The target is an acyl carrier protein from a Betaproteobacteria bacterium, a small helical protein that carries growing fatty acyl chains on a cofactor attached to a conserved serine. Its surface sets a mixed problem for a binder. Leucine, valine, methionine and phenylalanine side chains form a greasy patch, but acidic residues surround it, and a nearby loop and strand offer backbone groups that need hydrogen-bonding partners. The binder is a nanobody. No experiment stands behind this page: the structures and the binding outcomes are all computed.

Target sequence: MDTLTTVQQLIAAEAELKPEDLAPGRPLEELGVDSLSVLMVAFKIEDTFGVKMPEDRVPLRTLQDIADLVDRLVAEQSANRSSTK

Starting nanobody: QVQLQESGGGTVQPGGSLKLSCSAAPEVIRGVDVMGWFRQAPGQEREFVAGISWDSGRTYYADSVKGRFTISRDNAMNAVYLQMNSVKAEDTAVYYCAAFEVRLGDIFWRRLSYWGQGTQVTVSS

Predicted complex (target, then binder):
Amino acid sequence: MDTLTTVQQLIAAEAELKPEDLAPGRPLEELGVDSLSVLMVAFKIEDTFGVKMPEDRVPLRTLQDIADLVDRLVAEQSANRSSTK
Amino acid sequence: QVQLQESGGGTVQPGGSLKLSCSAAPEVIRGVDVMGWFRQAPGQEREFVAGISWDSGRTYYADSVKGRFTISRDNAMNAVYLQMNSVKAEDTAVYYCAAFEVRLGDIFWRRLSYWGQGTQVTVSS
């Protein structure tokens, strides 16, 4: 299962949304999820992918942007394990 | 100086009850979106216990504590509480209060977190 599909499922489960409401290009602010749900999804993403979500300001507008960020974090943390940059 | 301060920890027998409190400094409360409780037992990773939306009062619980623990808040006192009922040996841990500013608006993600020093809860017969 790819990153986008996994993130979509985590959001649907935590925010009690239907998968059809989670189009990859739809702006996240339109989903109507509250801060508690957003935080819980972030924790679930961290646990699922073995990554730490950034605390710094990160541009994220859509579901696809979340998936792209997670892919970068997985690659960066794998690269740090085996090399220096 | 202290941003979050836990209290109420101690020793309790299985099946008993204990109430934890956490007070937050004004600078934490000014921007807070979610407050919650986490715990860490020896040799284990810190795990989520319960959270509460500061404005709405909506709550979320880990499956392991549903029906036994209750999180609540007092907006006037800048405090959050964890009522622990029907405690089990596996509830033994250091309990941490946490506060989160979570931004997911327009085009940005940002999460800031504040953590207390922890309070020990020990369940023993």
């Amino acid at each position: 299962m790819d990153t986008l599909t996994t993130v979509q499922q985590l959001i649907a489960a935590e925010a009690e949304l239907k998968p059809e409401d989670l189009a990859p290009g739809r702006p996240l602010e339109e989903l109507g999820v509250d801060s508690l749900s957003v935080l819980m999804v972030a924790f679930k993403i961290e646990d699922t992918f073995g990554v730490k979500m950034p605390e710094d300001r990160v541009p994220l507008r859509t579901l696809q942007d979340i998936a792209d960020l997670v892919d970068r974090l997985v690659a960066e943390q794998s690269a740090n394990r085996s090399s220096t940059k | 100086q202290v941003q979050l301060q836990e209290s109420g920890g101690g020793t309790v027998q299985p099946g008993g009850s204990l109430k934890l409190s956490c007070s937050a400094a004004p600078e934490v409360i000014r921007g807070v979106d979610v407050m919650g409780w986490f715990r860490q037992a020896p040799g284990q990773e810190r795990e989520f216990v319960a959270g509460i939306s500061w404005d709405s009062g909506r709550t979320y619980y880990a499956d392991s504590v549903k029906g036994r623990f209750t999180i609540s808040r007092d907006n006037a006192m800048n405090a959050v509480y964890l009522q622990m009922n029907s405690v089990k040996a596996e509830d033994t841990a250091v309990y941490y209060c946490a506060a989160f500013e979570v931004r997911l608006g327009d085009i940005f993600w940002r999460r800031l977190s504040y953590w207390g020093q922890g309070t020990q809860v020990t369940v023993s017969s």

Numbering runs sequentially along each chain shown, so it differs from standard antibody schemes. On the target, L36, V38, L39, M40, A42 and F43 make up the greasy patch. D34, E14, E29, E46 and E55 supply negative charge around it, and the stretch from M53 to L60 forms the neighboring edge. Each mutant is built on the incumbent, the best design so far, and its substitutions are kept only if it takes the incumbent's place. The starting nanobody is the first incumbent.

### Mutant 1: positions 34, 104 and 105

This mutant combines V to T at position 34 in CDR1 with L to V at position 104 and G to A at position 105, both in CDR3. It is a poorer predicted binder than the incumbent. V34 rests against target S35, L36 and L39, and T34 loses the L39 contact. V104 still touches L28 and V38 as L104 did, and position 105 merely sits near E29 in either form. Threonine's polar hydroxyl may suit the greasy ground near L39 less well, but the three substitutions are not separated here.

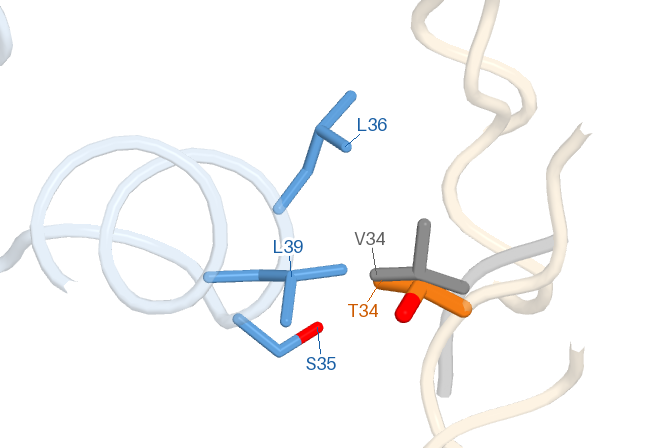
V to T at position 34, with target residues S35, L36 and L39; the old side chain is gray, the new one orange and the target blue. The close-ups each come from a single predicted structure, whose polar contacts are dashed; the text follows the consensus of the predictions, so the two can differ.

### Mutant 2: position 51

The substitution is G to R at position 51, in CDR2. The mutant is predicted to bind far more weakly than the incumbent. G51 has no side chain and only comes near target L36. With R51 in place, the model no longer settles on a reliable arrangement, so there are no new contacts to read. A likely reason is size: a long, charged side chain has to fit where there was none.

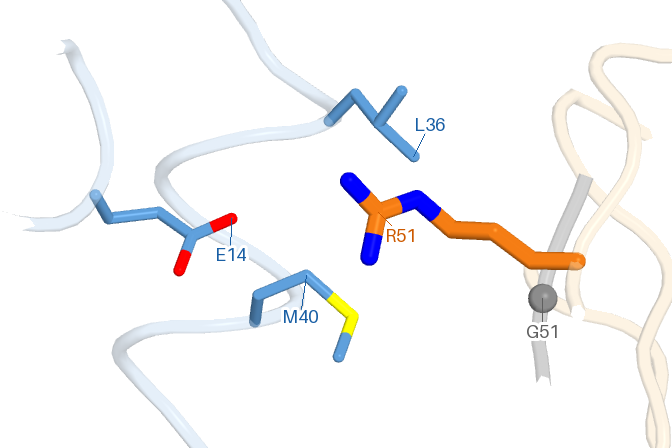
G to R at position 51, with target residues E14, L36 and M40.

### Mutant 3: position 108

Here F becomes W at position 108, in CDR3. Predicted binding is about level with the incumbent, which stays in place. F108 lies against target R57, and its backbone shares a hydrogen bond with the backbone of L60. W108 does both as well. The swap exchanges one large aromatic side chain for another, which probably explains why so little changes.

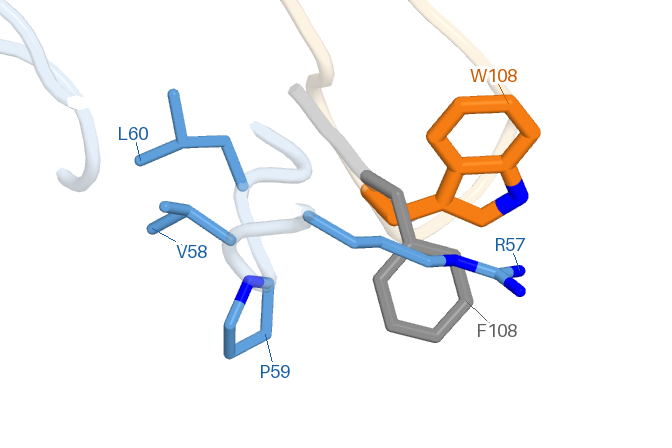
F to W at position 108, with target residues R57, V58, P59 and L60.

### Mutant 4: positions 108, 109 and 111

Three CDR3 substitutions come together: F to Q at position 108, W to E at position 109 and R to H at position 111. The result is a much poorer predicted binder. In the incumbent, W109 reaches V38, A42, V58 and L60 on the target and hydrogen-bonds to the backbone of P54, while R111 touches L39 and forms a salt bridge with E46. None of the replacements is placed reliably. Replacing two neighboring aromatics with polar or acidic side chains probably suits this greasy surface badly, though no single substitution can be blamed.

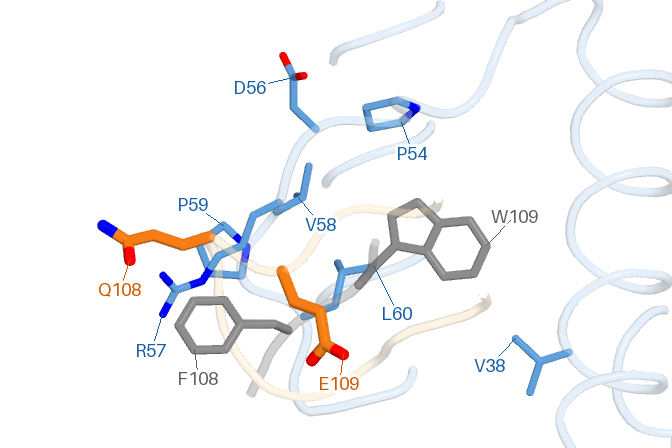
W to E at position 109 and F to Q at position 108, laid onto the earlier design's pose, with target residues V38, P54, D56, R57, V58, P59 and L60.

### Mutant 5: position 100

F gives way to L at position 100, in CDR3. This mutant is predicted to bind far more weakly than the incumbent. F100 sits against target L39 and F43, in the greasy patch, and the model finds no dependable placement for L100. Leucine is hydrophobic too, so greasiness alone does not seem to be enough; the missing aromatic ring is the likelier problem.

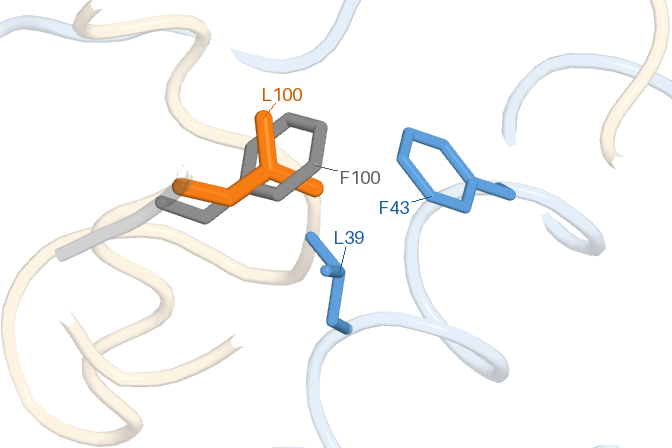
F to L at position 100, laid onto the earlier design's pose, with target residues L39 and F43.

### Mutant 6: positions 53, 107 and 110

This mutant carries S to N at position 53 in CDR2, with I to G at position 107 and R to T at position 110 in CDR3. It is a better predicted binder and becomes the new incumbent, so all three substitutions carry forward. G107 gives up I107's contact with target R61 but keeps the backbone-to-backbone hydrogen bond with L60. N53 comes near D34 and S35 as well as L36, and T110 stays near D56 and R57. Elsewhere, L104 gains contact with L60, F108 with V58 and W109 with M53. Removing the isoleucine side chain may let its neighbors settle closer, but the gain belongs to the trio until the substitutions are tested apart.

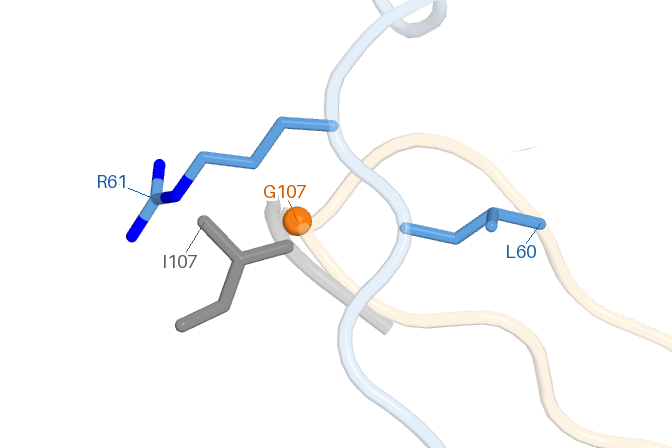
I to G at position 107, with target residues L60 and R61.

### Mutant 7: positions 53, 105 and 108

On the new incumbent, N becomes R at position 53, G becomes K at position 105 and F becomes W at position 108. Predicted binding falls far below the incumbent's. N53 lies near target D34, S35 and L36, G105 near E29, and F108 against R57, V58 and P59; none of the three replacements gets a reliable placement. Both new positive charges would sit near acidic target residues, so simple charge attraction does not account for the drop. F to W at position 108 made little difference alone on the earlier incumbent, but that does not settle which substitution matters here.

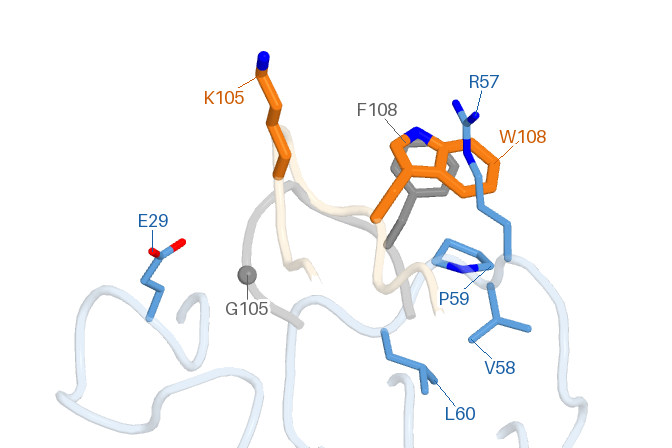
F to W at position 108 and G to K at position 105, with target residues E29, R57, V58, P59 and L60.

### Mutant 8: positions 60, 106 and 111

The substitutions are Y to N at position 60 in CDR2, and D to Y at position 106 and R to N at position 111 in CDR3. Together they make a poorer predicted binder than the incumbent. N60 still touches target L36 and M40 but loses Y60's contact and hydrogen bond with E14. Y106 remains only near E29. N111 keeps the backbone-to-backbone hydrogen bond with D56, but the salt bridges from R111 to E46 and E55 are gone, as is its side chain's hydrogen bond to the backbone of M53. W109 also loses its contacts with P54. The smaller, non-aromatic side chain at position 60 is one possible cause, but the contacts do not single it out.

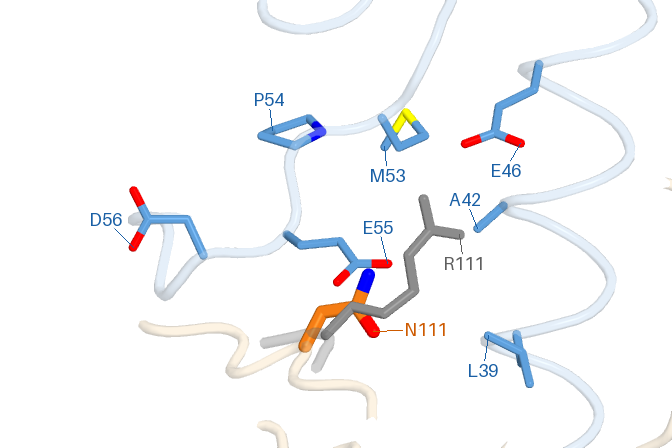
R to N at position 111, with target residues L39, A42, E46, M53, P54, E55 and D56.

### Mutant 9: position 109

W is replaced by F at position 109, in CDR3. The mutant roughly ties with the incumbent in predicted binding, and the incumbent stays. F109 touches target V38, M53 and L60 and keeps the backbone-to-backbone hydrogen bond with V58. It gives up W109's contacts with A42 and P54, including the side chain's hydrogen bond to the P54 backbone. Phenylalanine is smaller but still aromatic and hydrophobic, which may be enough at this position.

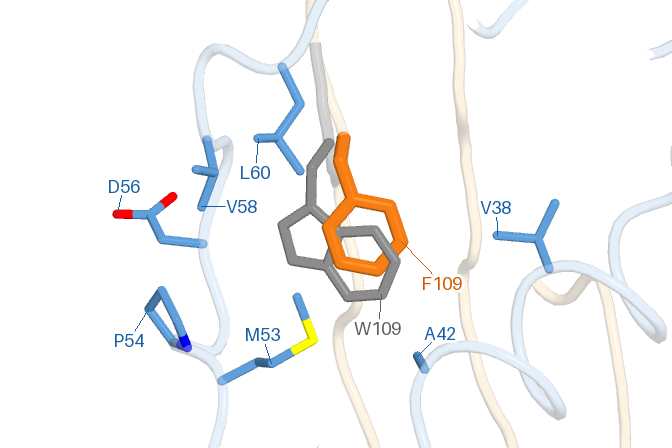
W to F at position 109, with target residues V38, A42, M53, P54, D56, V58 and L60.

### Mutant 10: position 102

The substitution is V to G at position 102, in CDR3. This is a far poorer predicted binder than the incumbent. V102 lies against S35, V38 and L39 on the target, and its backbone hydrogen-bonds to S35. G102 only comes near S35, and that hydrogen bond disappears. Glycine has no side chain to cover V38 and L39, which probably accounts for much of the loss.

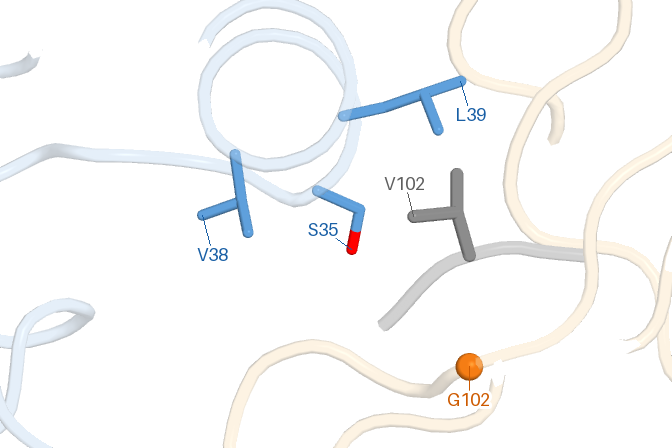
V to G at position 102, with target residues S35, V38 and L39.

### Mutant 11: position 34

V changes to N at position 34, in CDR1. The mutant is predicted to bind much more weakly than the incumbent. Yet N34 gains hydrogen bonds to target S35, at both its side chain and its backbone, and still touches L36 and L39. Meanwhile V102 loses its backbone hydrogen bond to S35. A polar amide beside two leucines may cost more than its new hydrogen bonds return.

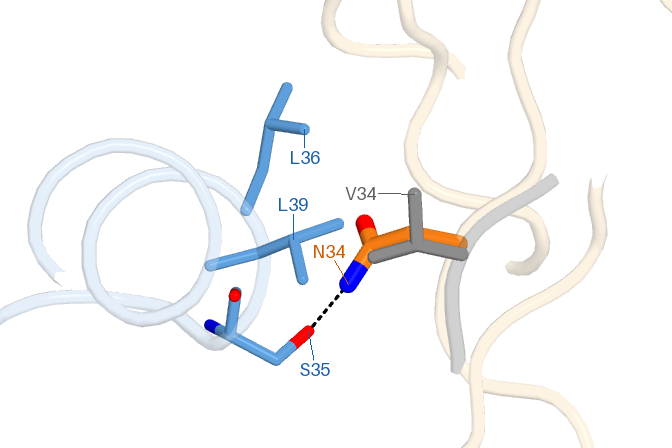
V to N at position 34, with target residues S35, L36 and L39.

### Mutant 12: positions 33, 59 and 111

D to Y at position 33 in CDR1, T to I at position 59 in CDR2 and R to I at position 111 in CDR3 are tried together. Predicted binding drops well below the incumbent's. D33 rests against target S35, T59 lies near L36, and R111 forms salt bridges with E46 and E55. All three replacements lack a dependable placement. That leaves no new contacts to explain the drop, and the share of each substitution stays unknown.

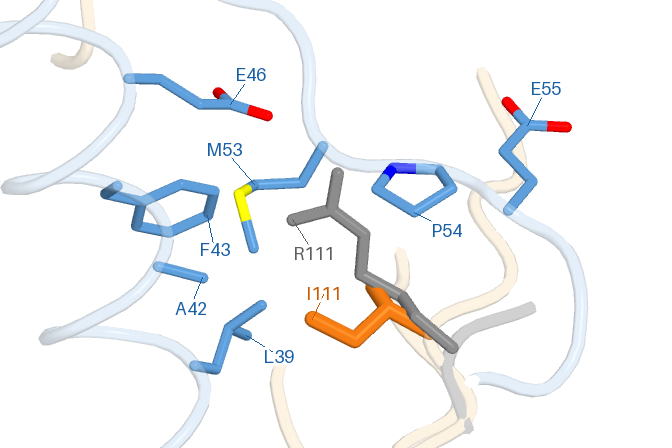
R to I at position 111, with target residues L39, A42, F43, E46, M53, P54 and E55.

### Mutant 13: position 34

V becomes I at position 34, a change that adds a single carbon. Even so, the mutant is a far poorer predicted binder than the incumbent. I34 touches the same target residues as V34: S35, L36 and L39. The differences lie nearby, where V102 loses its backbone hydrogen bond to S35 and W109 its contact with P54, while N53 gains a hydrogen bond to S35. The extra bulk may crowd a tight spot and disturb its neighbors, though the size of the drop is more than these contacts clearly explain.

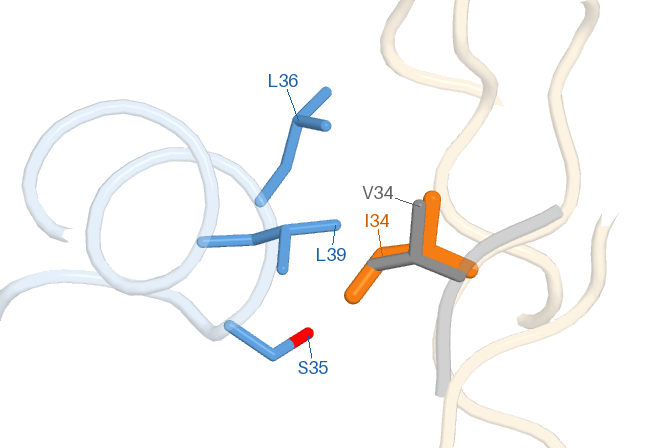
V to I at position 34, with target residues S35, L36 and L39.

### Mutant 14: position 100

At position 100, in CDR3, F is replaced by Y. The mutant is predicted to bind more tightly and becomes the new incumbent, adding Y100 to N53, G107 and T110. Y100 touches target L39 and F43 just as F100 did, while Y60 loses its contact and hydrogen bond with E14, and L104 its contact with L60. The listed contacts therefore do not explain the gain. Tyrosine keeps the aromatic ring and adds a polar hydroxyl, which may suit a greasy patch with polar surroundings.

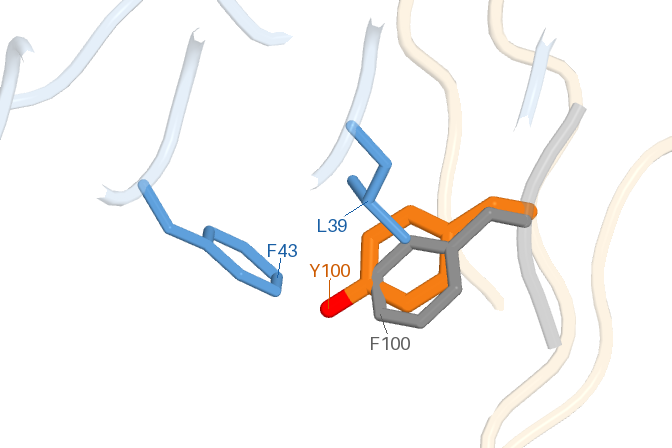
F to Y at position 100, with target residues L39 and F43.

### Mutant 15: positions 34, 53 and 110

This mutant takes V to E at position 34, N to D at position 53 and T to V at position 110. It is a much poorer predicted binder than the incumbent. V34 touches target S35, L36 and L39, N53 lies near D34, and T110 near D56 and R57; none of the replacements is placed reliably. Two new negative charges close to the target's D34 are a likely source of repulsion, though the trio cannot be split.

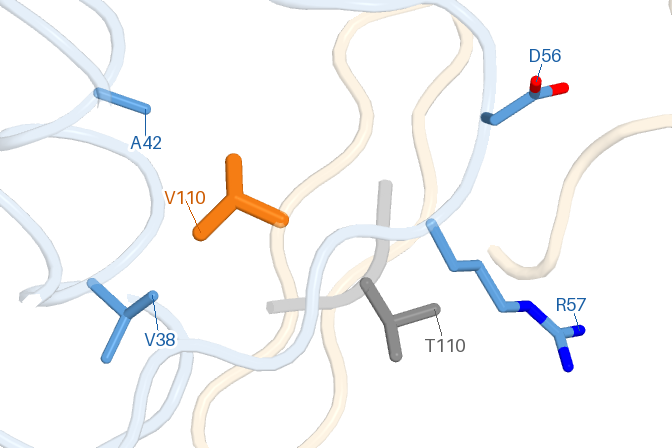
T to V at position 110, with target residues V38, A42, D56 and R57.

### Mutant 16: positions 104, 109 and 113

Three CDR3 substitutions are combined: L to I at position 104, W to F at position 109 and S to F at position 113. The mutant is predicted to bind far more weakly than the incumbent. I104 keeps contact with target L28 and V38 and adds E29. F109 still reaches V38 and L60 but loses A42, M53 and P54. F113 lies against E55 without either of the hydrogen bonds that S113 makes to it, and R111 loses its salt bridge with E55. Trading a small polar side chain for a greasy one beside an acid may hurt, but the contributions are not isolated.

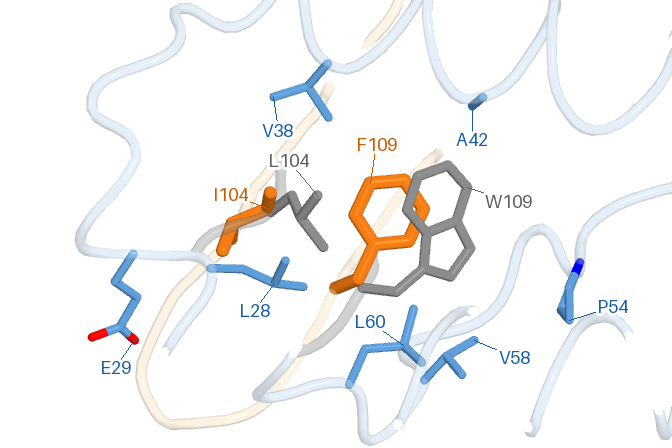
W to F at position 109 and L to I at position 104, with target residues L28, E29, V38, A42, P54, V58 and L60.

### Mutant 17: positions 108, 109 and 111

The substitutions are F to Y at position 108, W to F at position 109 and R to L at position 111. Predicted binding is about the same as the incumbent's, which stays. Y108 touches target R57, V58 and P59 as F108 did. F109 keeps V38, M53, V58 and L60 but loses A42 and P54. L111 touches E55 and keeps the backbone-to-backbone hydrogen bond with D56, without R111's salt bridges to E46 and E55. Keeping aromatic side chains at positions 108 and 109 may help hold the interface together despite the lost charge pairing.

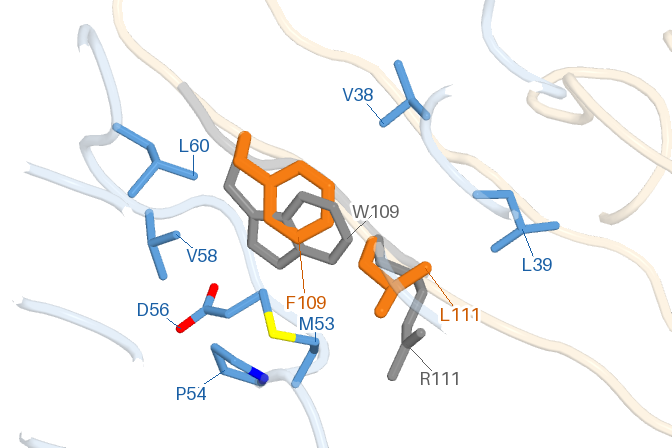
W to F at position 109 and R to L at position 111, with target residues V38, L39, M53, P54, D56, V58 and L60.

### The overall best design

The best design is mutant 14: the starting nanobody with N53, Y100, G107 and T110. It is a far better predicted binder than the start, and its modelled interface is confident.

Final nanobody: QVQLQESGGGTVQPGGSLKLSCSAAPEVIRGVDVMGWFRQAPGQEREFVAGINWDSGRTYYADSVKGRFTISRDNAMNAVYLQMNSVKAEDTAVYYCAAYEVRLGDGFWTRLSYWGQGTQVTVSS

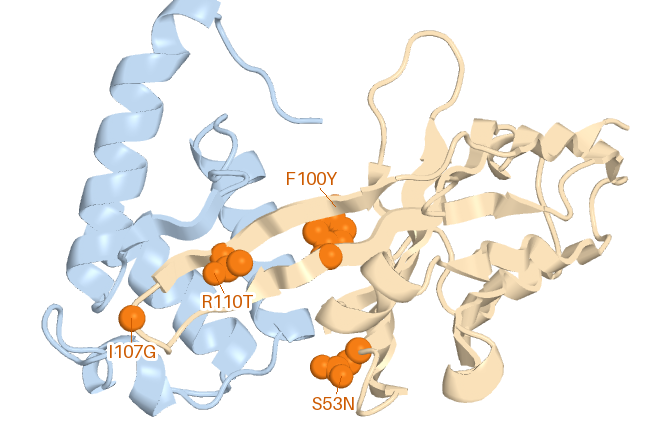
The whole final complex, with the target pale blue, the binder pale orange and the side chains that differ from the start shown as orange spheres.

### What this target wants from a binder

The predictions favor a snug, hydrophobic core with the right shapes. Position 34, against S35, L36 and L39, favors valine: asparagine and even isoleucine cost a great deal alone, and threonine and glutamate appear only in mutants that fall behind. Position 102 needs a side chain over V38 and L39, since glycine there is heavily penalized. Position 100, facing L39 and F43, calls for an aromatic ring, with tyrosine favored over phenylalanine and leucine far behind.

Along the M53 to L60 edge, position 109 accepts tryptophan or phenylalanine. Position 108 takes phenylalanine or tryptophan about equally, and tyrosine is tolerated in a combination. Glycine at position 107 keeps its backbone hydrogen bond to L60 and belongs to a favored trio with N53 and T110, whose separate effects are unknown.

The charged rim is harder to read. R111 pairs with E46 and E55, yet a combination with leucine there holds level, while those with histidine, asparagine or isoleucine fall behind. Its charge looks useful but not proven essential. Leucine at position 104, tyrosine at position 60 and serine at position 113 are sensible to keep, though their replacements were tested only in combinations.

What to avoid is clearest at position 51, where arginine in place of glycine is strongly disfavored. It also seems wise not to add negative charge near D34, and not to assume that a new positive charge near an acid will help: arginine at position 53 and lysine at position 105 appear together in a mutant that does far worse.